Researcher: The target is a DUF306 domain-containing protein from Rhodobacterales.

Target sequence: MRLVLAVMALSVLGYCKDESVTGHGGADPVWHLQSIDGAAFAAEATLTFPAEGKLAGAAPCNGYSGRQTAPYPWFSAENVAATKRACPELAAEALYFAALGEMTLVEVLGDVLILSNDAGREMVFQGGDGAE

Starting binder: DERISEEEYQEIKRELEEFIEELDLLKDDPELRELVERIQQFFRLAIRYFERKKKGEVTERDIRLFKMFMKFIQSEMFQEIYEKVEERERQQ

Computed backbone of the complex, before any changes:
């Protein structure tokens, strides 16, 4: 046990110093979705963390809110409720919510936020001002 | 070029799986159970990383996730969990 953990620490020491050690500011910006699973997202979607235990944002057609009580670096979108406005981007919105519900990990790397899971799914967001 | 051998992979896997099993000792505490289960899954993700490293199939995403894992095992949160496991083992 301790030998393997020590070897792993030695094996990666030369690379442990990246921007991920500086960032845990996920609550301040509005996170603008850039891609799902490496493919550019064709609509507008945002994610915010307005208070401890909460998430909220604007999906392509609807505003939404929910709970996020997992400690960093874990992520969980729970009890997500959205308004019911119909608009041309409902198919993209369905993809957004489906992906969001599958994510279990979060990483904040400066002005980039990455959600992922152990099945290979990934959502990449770019940070911006709250007015954007 | 940075592959590991089958023998190295099996040794790493065995030790990580052993710790995953030792973490079960903390699951009788309902305040720790969910956290412990998340830690176990993170260790399983680390095992998958080494499997891919043995096969020469490591991607950029694999490297990012493994760096997150390495940072996590150096964290105060993990150090506290590790100490609790050791304490429980001494009580057996």
């Amino acid at each position: 046990m301790r030998l393997v953990l020590a070897v792993m620490a030695l094996s990666v020491l030369g690379y442990c110093k990246d921007e991920s050690v500086t960032g845990h500011g996920g609550a301040d910006p509005v996170w603008h979705l850039q891609s799902i699973d490496g493919a550019a997202f064709a609509a507008e979607a945002t994610l915010t963390f307005p208070a401890e235990g909460k998430l909220a944002g604007a999906a392509p057609c609807n505003g939404y809110s929910g709970r996020q009580t997992a400690p960093y670096p874990w992520f969980s979108a729970e009890n997500v409720a959205a308004t019911k406005r119909a608009c041309p981007e409902l198919a993209a919105e369905a993809l957004y919510f489906a992906a969001l519900g599958e994510m279990t990990l979060v990483e904040v790397l400066g002005d980039v936020l990455i959600l992922s899971n152990d099945a290979g799914r990934e959502m990449v967001f770019q940070g911006g001002d709250g007015a954007e | 070029d940075e592959r590991i051998s089958e023998e190295e992979y099996q040794e790493i896997k065995r030790e990580l799986e052993e710790f995953i099993e030792e973490l079960d000792l903390l699951k009788d505490d309902p305040e720790l159970r969910e956290l412990v289960e998340r830690i176990q899954q993170f260790f399983r993700l680390a095992i998958r990383y080494f499997e891919r490293k043995k096969k020469g199939e490591v991607t950029e995403r694999d490297i990012r996730l493994f760096k997150m894992f390495m940072k996590f095992i150096q964290s105060e949160m993990f150090q506290e969990i590790y100490e609790k496991v050791e304490e429980r083992e001494r009580q057996q």

Modeller: Every structure and outcome here is a prediction, with no affinity measurement behind it.

Researcher: What does I39T, in the binder's second helix, do?

Modeller: It gives a predicted loss. I39 rests against the target's W74, and with threonine the binder has no reliable placement. A smaller, more polar side chain probably covers that aromatic ring less well.

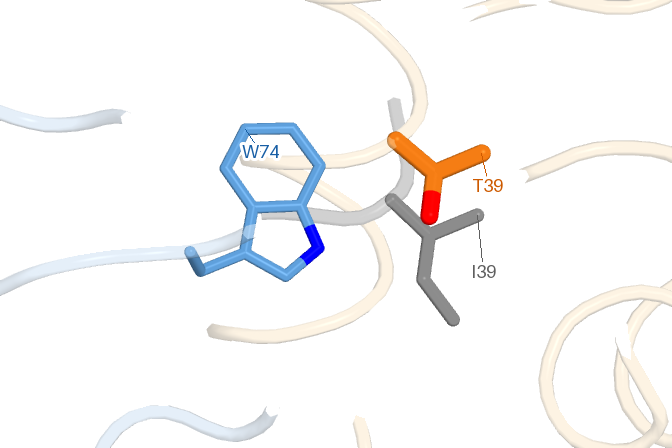
I39T beside target W74, with the old side chain gray, the new one orange and the target residue blue. Each close-up shows one of several predicted models, with close polar atoms joined by dashes; the text follows the consensus of the predictions, so the two can differ.

Researcher: And L35M in helix 2 together with R64Q in helix 3?

Modeller: A large predicted loss. L35 touches target W74, while R64 lies against target I114 and forms a salt bridge with E122. Methionine is more flexible than leucine and glutamine has no charge, so either mutation could be responsible. The variant's position is too uncertain to assign new contacts.

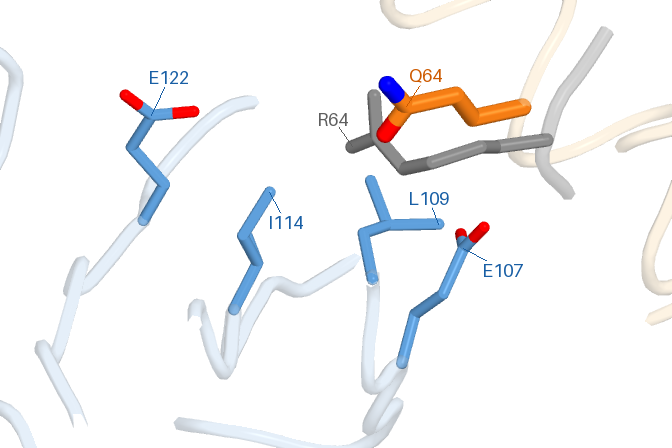
R64Q with target E107, L109, I114 and E122.

Researcher: What about phenylalanine at position 39, I39F?

Modeller: That is also a predicted loss, with no dependable binding geometry. Since both threonine and phenylalanine fall short, the spot beside target W74 seems to need isoleucine's shape as well as its hydrophobicity.

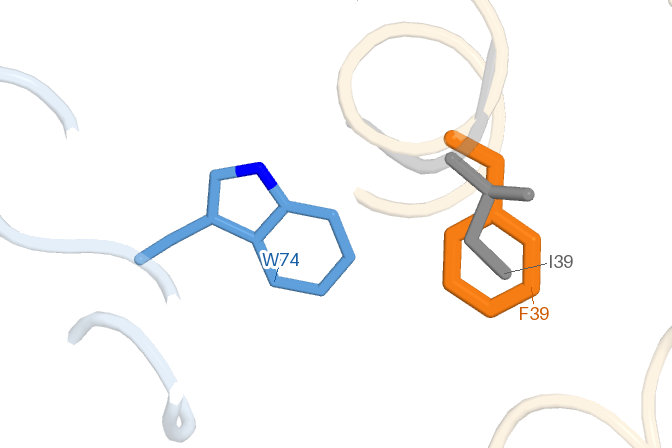
I39F next to target W74.

Researcher: How do M68N and F69M fare together in helix 3?

Modeller: They bring a predicted loss, so the starting design remains the incumbent. M68 leans on target E107, whereas F69 has no consistent partner on the target. The new arrangement is unresolved. Asparagine may be too short and polar to replace methionine, or removing the ring at 69 may disturb the binder's own packing.

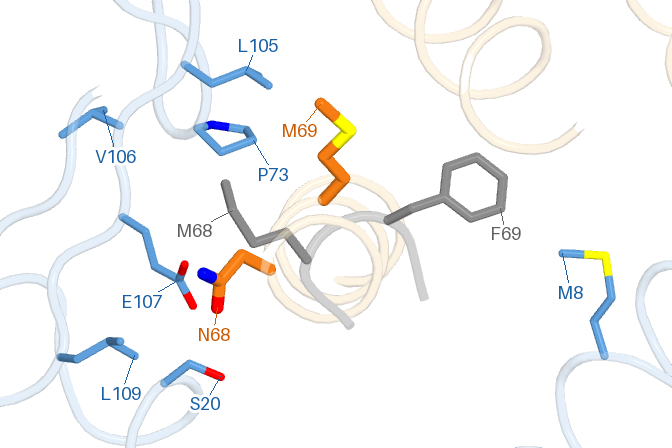
M68N and F69M laid onto the earlier pose, with target residues including M8, P73, L105 and E107.

Researcher: What happens with L65H, in the same helix?

Modeller: A predicted gain, and this variant becomes the incumbent. Leucine only grazes target L105 and S116, but histidine settles against L105 and hydrogen-bonds to S116. Its ring offers both a flat surface and polar nitrogens, which plausibly suits this mixed patch. Binder M68 also picks up L105, although binder R61 gives up its hydrogen bond to the backbone of target N117.

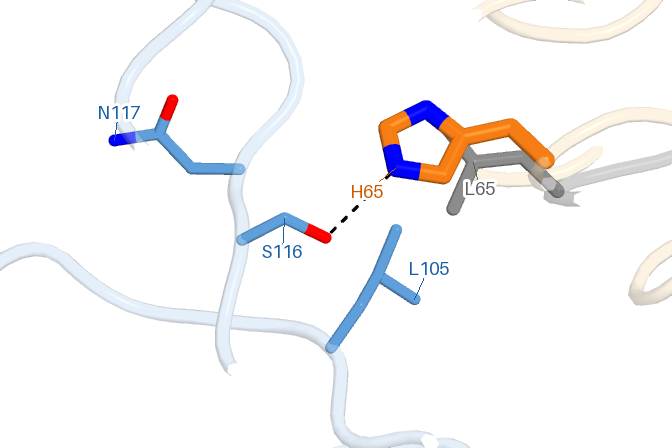
L65H with target L105, S116 and N117.

Researcher: Keeping H65, what comes of I63E with M68I, both in helix 3?

Modeller: The predicted loss is large. M68 spans target P73, L105 and E107, I63 has no lasting target contact, and the variant cannot be placed with confidence. A new charge at 63 might unsettle the binder, or branching at 68 might fit poorly. This pair alone cannot separate the two.

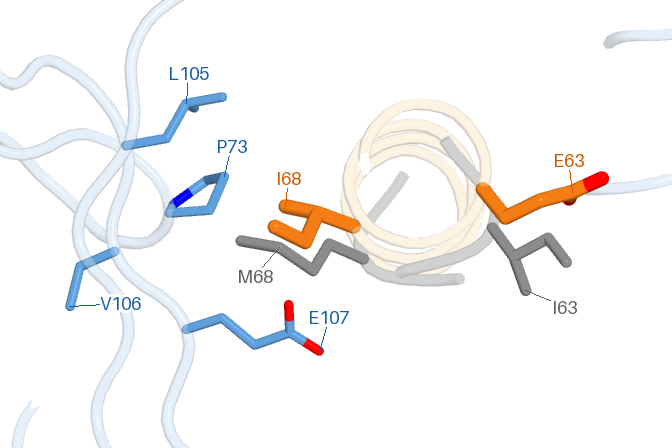
M68I and I63E with target P73, L105, V106 and E107.

Researcher: And R64V on its own?

Modeller: Again a large predicted loss. In the incumbent, R64 forms salt bridges with target E107 and E122 and lies along I114. With valine, no clear pose emerges. Valine, like the earlier glutamine, lacks the positive charge, which suggests that this acidic patch favors a long, basic side chain.

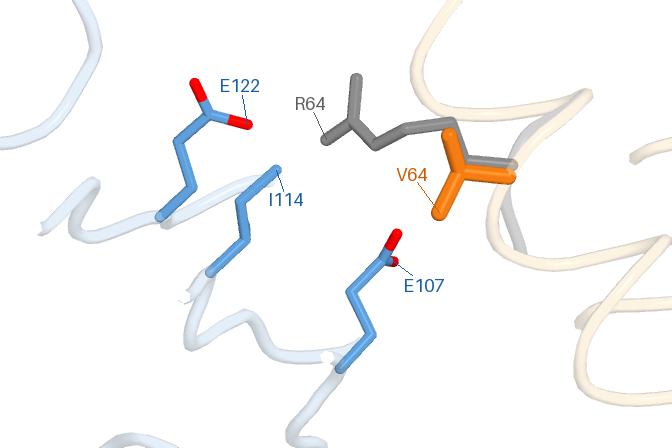
R64V with target E107, I114 and E122.

Researcher: What about F42L in helix 2 plus R61A in helix 3?

Modeller: Together they produce a large predicted gain, and both enter the incumbent. F42 touches target P73 and W74, while leucine keeps only W74. R61 contacts target G120 and pairs with E122, which alanine merely brushes. Elsewhere, binder R38 gains contact with target A70 and a backbone hydrogen bond to W74, and binder Q41 hydrogen-bonds to target T104. Less bulk may let helix 2 seat better, but neither mutation can take the credit alone.

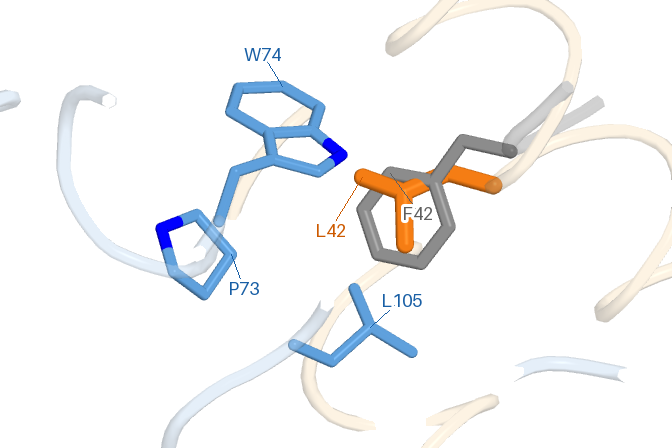
F42L with target P73, W74 and L105.

Researcher: From that incumbent, how does R38W in helix 2 do?

Modeller: It comes out as a predicted loss. Tryptophan keeps arginine's contacts with target A70 and W74, including the backbone hydrogen bond, and adds P71. However, binder L35 loses touch with W74. The bulky ring may win its extra contact at a neighbor's expense.

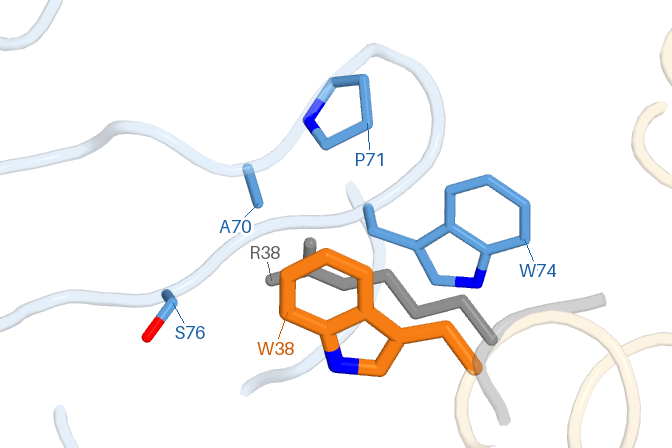
R38W with target A70, P71, W74 and S76.

Researcher: Suppose R38W comes with E22L, in helix 1?

Modeller: The result is another predicted loss. W38 makes the same contacts, and L35 again parts from target W74. E22 also has a salt bridge with target R2, which uncharged leucine cannot make, leaving only a faint contact. The separate cost of that is unclear.

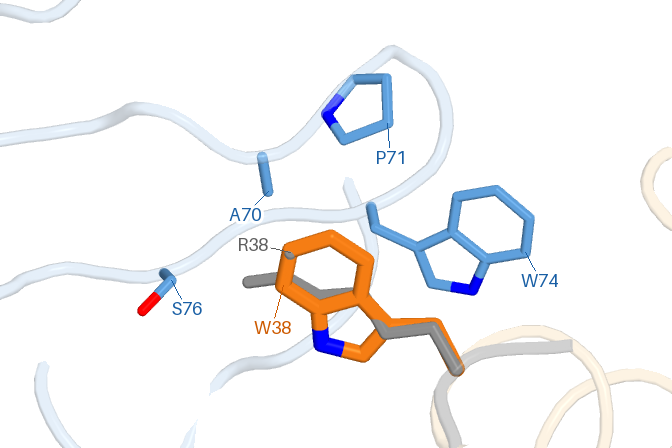
R38W in the variant with E22L, beside target A70, P71, W74 and S76.

Researcher: And R38W with K67R, in helix 3?

Modeller: This pairing is a predicted loss too. K67 has no stable target contact, whereas arginine reaches target Y15 and forms a salt bridge with E107. But binder R64 loses its own bridge to E107, and L35 again leaves target W74. That last change accompanies every W38 variant, making it a plausible shared cause.

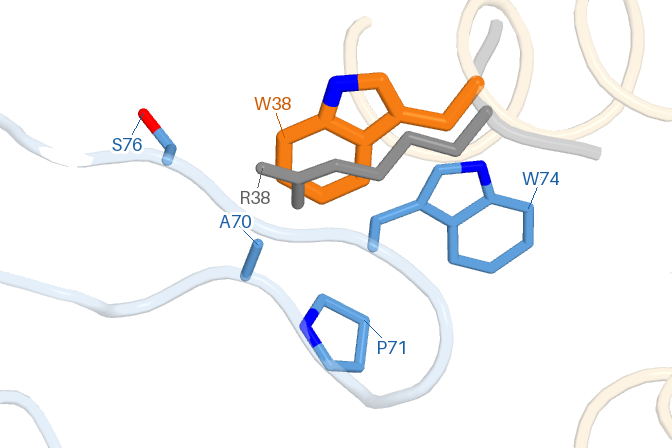
R38W in the variant with K67R, beside target A70, P71, W74 and S76.

Researcher: What does F72H do in helix 3?

Modeller: It causes a large predicted loss. F72 sits against target W74, and the histidine variant finds no convincing pose. Histidine is aromatic but smaller and more polar, so it probably makes a poor member of the hydrophobic cluster around that tryptophan.

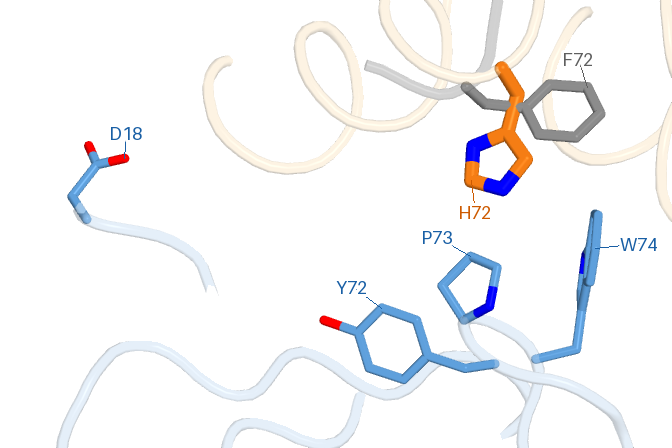
F72H with target D18, Y72, P73 and W74.

Researcher: How about F78D, in helix 4?

Modeller: A predicted loss. Neither residue holds a contact with the target, yet the binder shifts. Its E15 loses both its packing and its backbone hydrogen bond with target V4, and its E22 separates from target R2. The effect looks indirect, perhaps because a charge in place of a hydrophobic ring alters how the helices fit together.

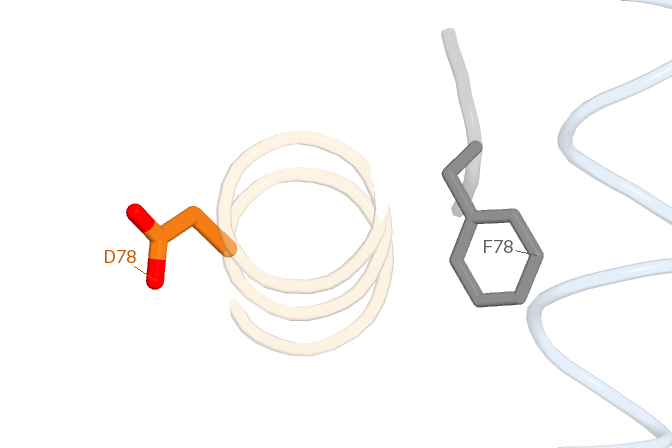
F78D with the old binder laid onto the new pose and no target residue near enough to draw.

Researcher: And Q74I, in helix 3?

Modeller: Here the predicted loss is large. Q74 hydrogen-bonds to the backbone of target V12 and nestles against V12 and L13. Isoleucine's side chain cannot make that bond and keeps neither contact. The pose moves: binder L32 and L35 meet target L13 and V12, respectively, while binder E15 and F50 let go of target V4 and M8. The glutamine may help hold this stretch of the target in register.

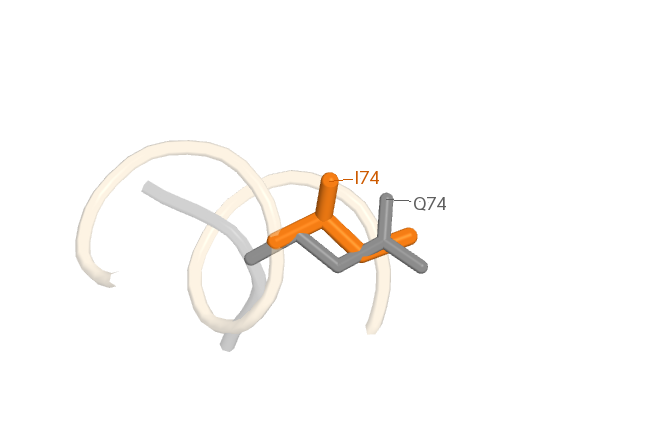
Q74I with the old binder laid onto the new pose and no target residue within drawing range.

Researcher: What does K67R do by itself?

Modeller: The prediction is essentially unchanged, and the incumbent stays. R67 forms a salt bridge with target E107, but binder R64 loses its bridge there, and binder Q74 loses its packing against target V12. This looks like one arginine taking over from another, with no net benefit.

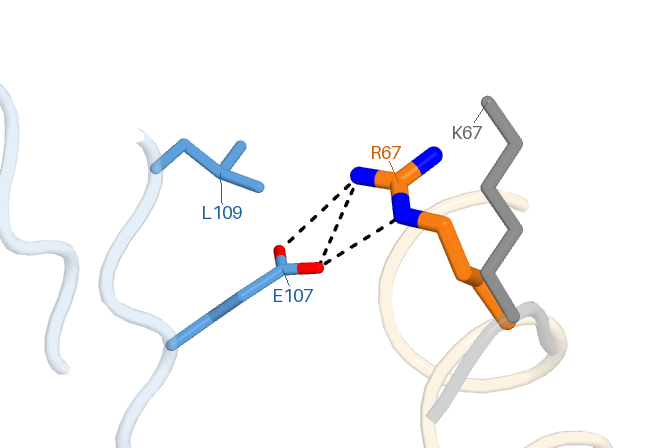
K67R with target E107 and L109.

Researcher: What about E15L, in helix 1?

Modeller: Roughly a predicted tie, so it is not kept. E15 touches target V4 and hydrogen-bonds to its backbone, while leucine just skims target A6. The pose shifts, taking binder F19 and F43 off target L5 and binder F50 off target M8. The contacts do not explain why this costs so little.

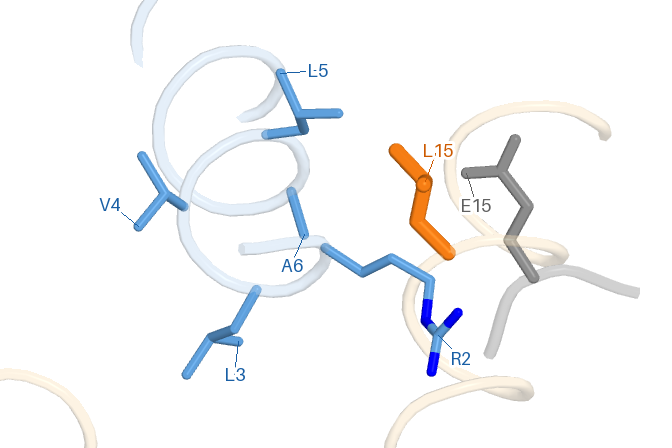
E15L with target R2, L3, V4, L5 and A6.

Researcher: And M68I without I63E?

Modeller: It is predicted to be about neutral, and M68 stays. Isoleucine retains target P73 and E107 but drops L105, while binder H65 adds packing against target S116. That casts suspicion on I63E in the earlier pair, although the incumbent has changed since then.

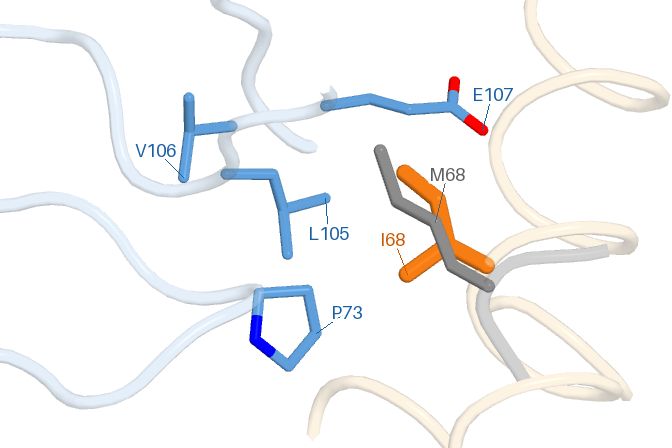
M68I with target P73, L105, V106 and E107.

Researcher: How does K71R, in helix 3, fare?

Modeller: There is no appreciable predicted change, so the incumbent stands. Neither side chain engages the target consistently, and the swap preserves the positive charge, which is probably why it matters so little.

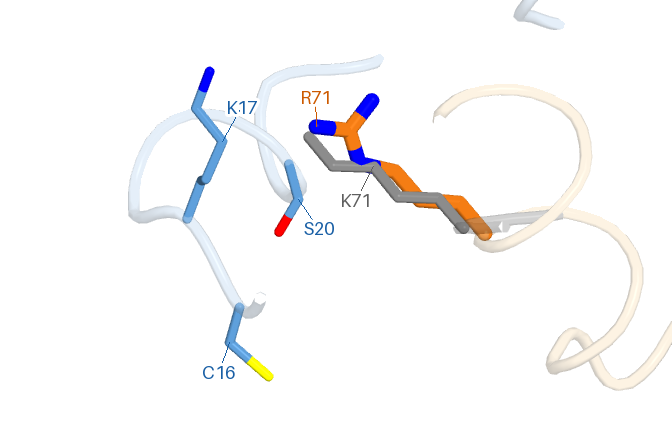
K71R with target C16, K17 and S20.

Researcher: Which design is best overall?

Modeller: The one carrying F42L, R61A and L65H, a large predicted gain over the start with a confidently modelled interface.

Final binder: DERISEEEYQEIKRELEEFIEELDLLKDDPELRELVERIQQLFRLAIRYFERKKKGEVTEADIRHFKMFMKFIQSEMFQEIYEKVEERERQQ

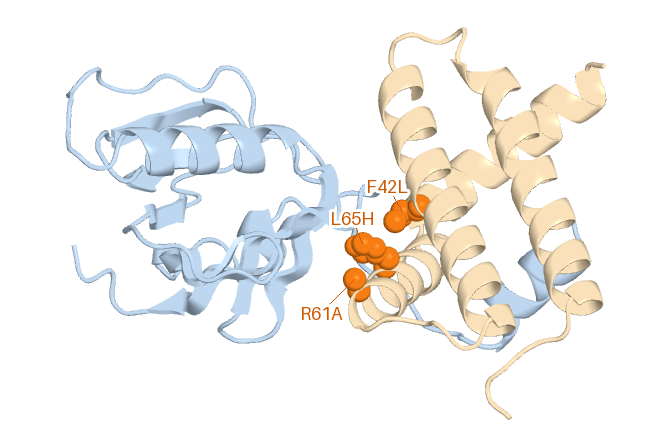
The final complex, with the target pale blue, the binder pale orange and the side chains that differ from the start as orange spheres.

Researcher: So what does this target want from a binder?

Modeller: The predictions favor a well-fitted hydrophobic cluster around target W74, made from binder L35, I39, L42 and F72, with R38 alongside. They favor arginine at 64 for target E107 and E122, and histidine at 65 to combine packing against target L105 with a hydrogen bond to S116. The smaller L42 and A61 are favored as a pair, and either methionine or isoleucine serves at 68. Along the target's N-terminal stretch, binder Q74 supplies a hydrogen bond to the backbone, while hydrophobic residues such as F19, F43, F50 and M70 cover target L5 and M8.

They disfavor threonine or phenylalanine at 39, tryptophan at 38, histidine at 72, isoleucine at 74 and removing the charge at 64. Acidic replacements for hydrophobic residues also look risky away from the interface, at 78 and possibly 63. An added contact brings no predicted benefit at 38 or 67, where a neighboring residue loses one in exchange.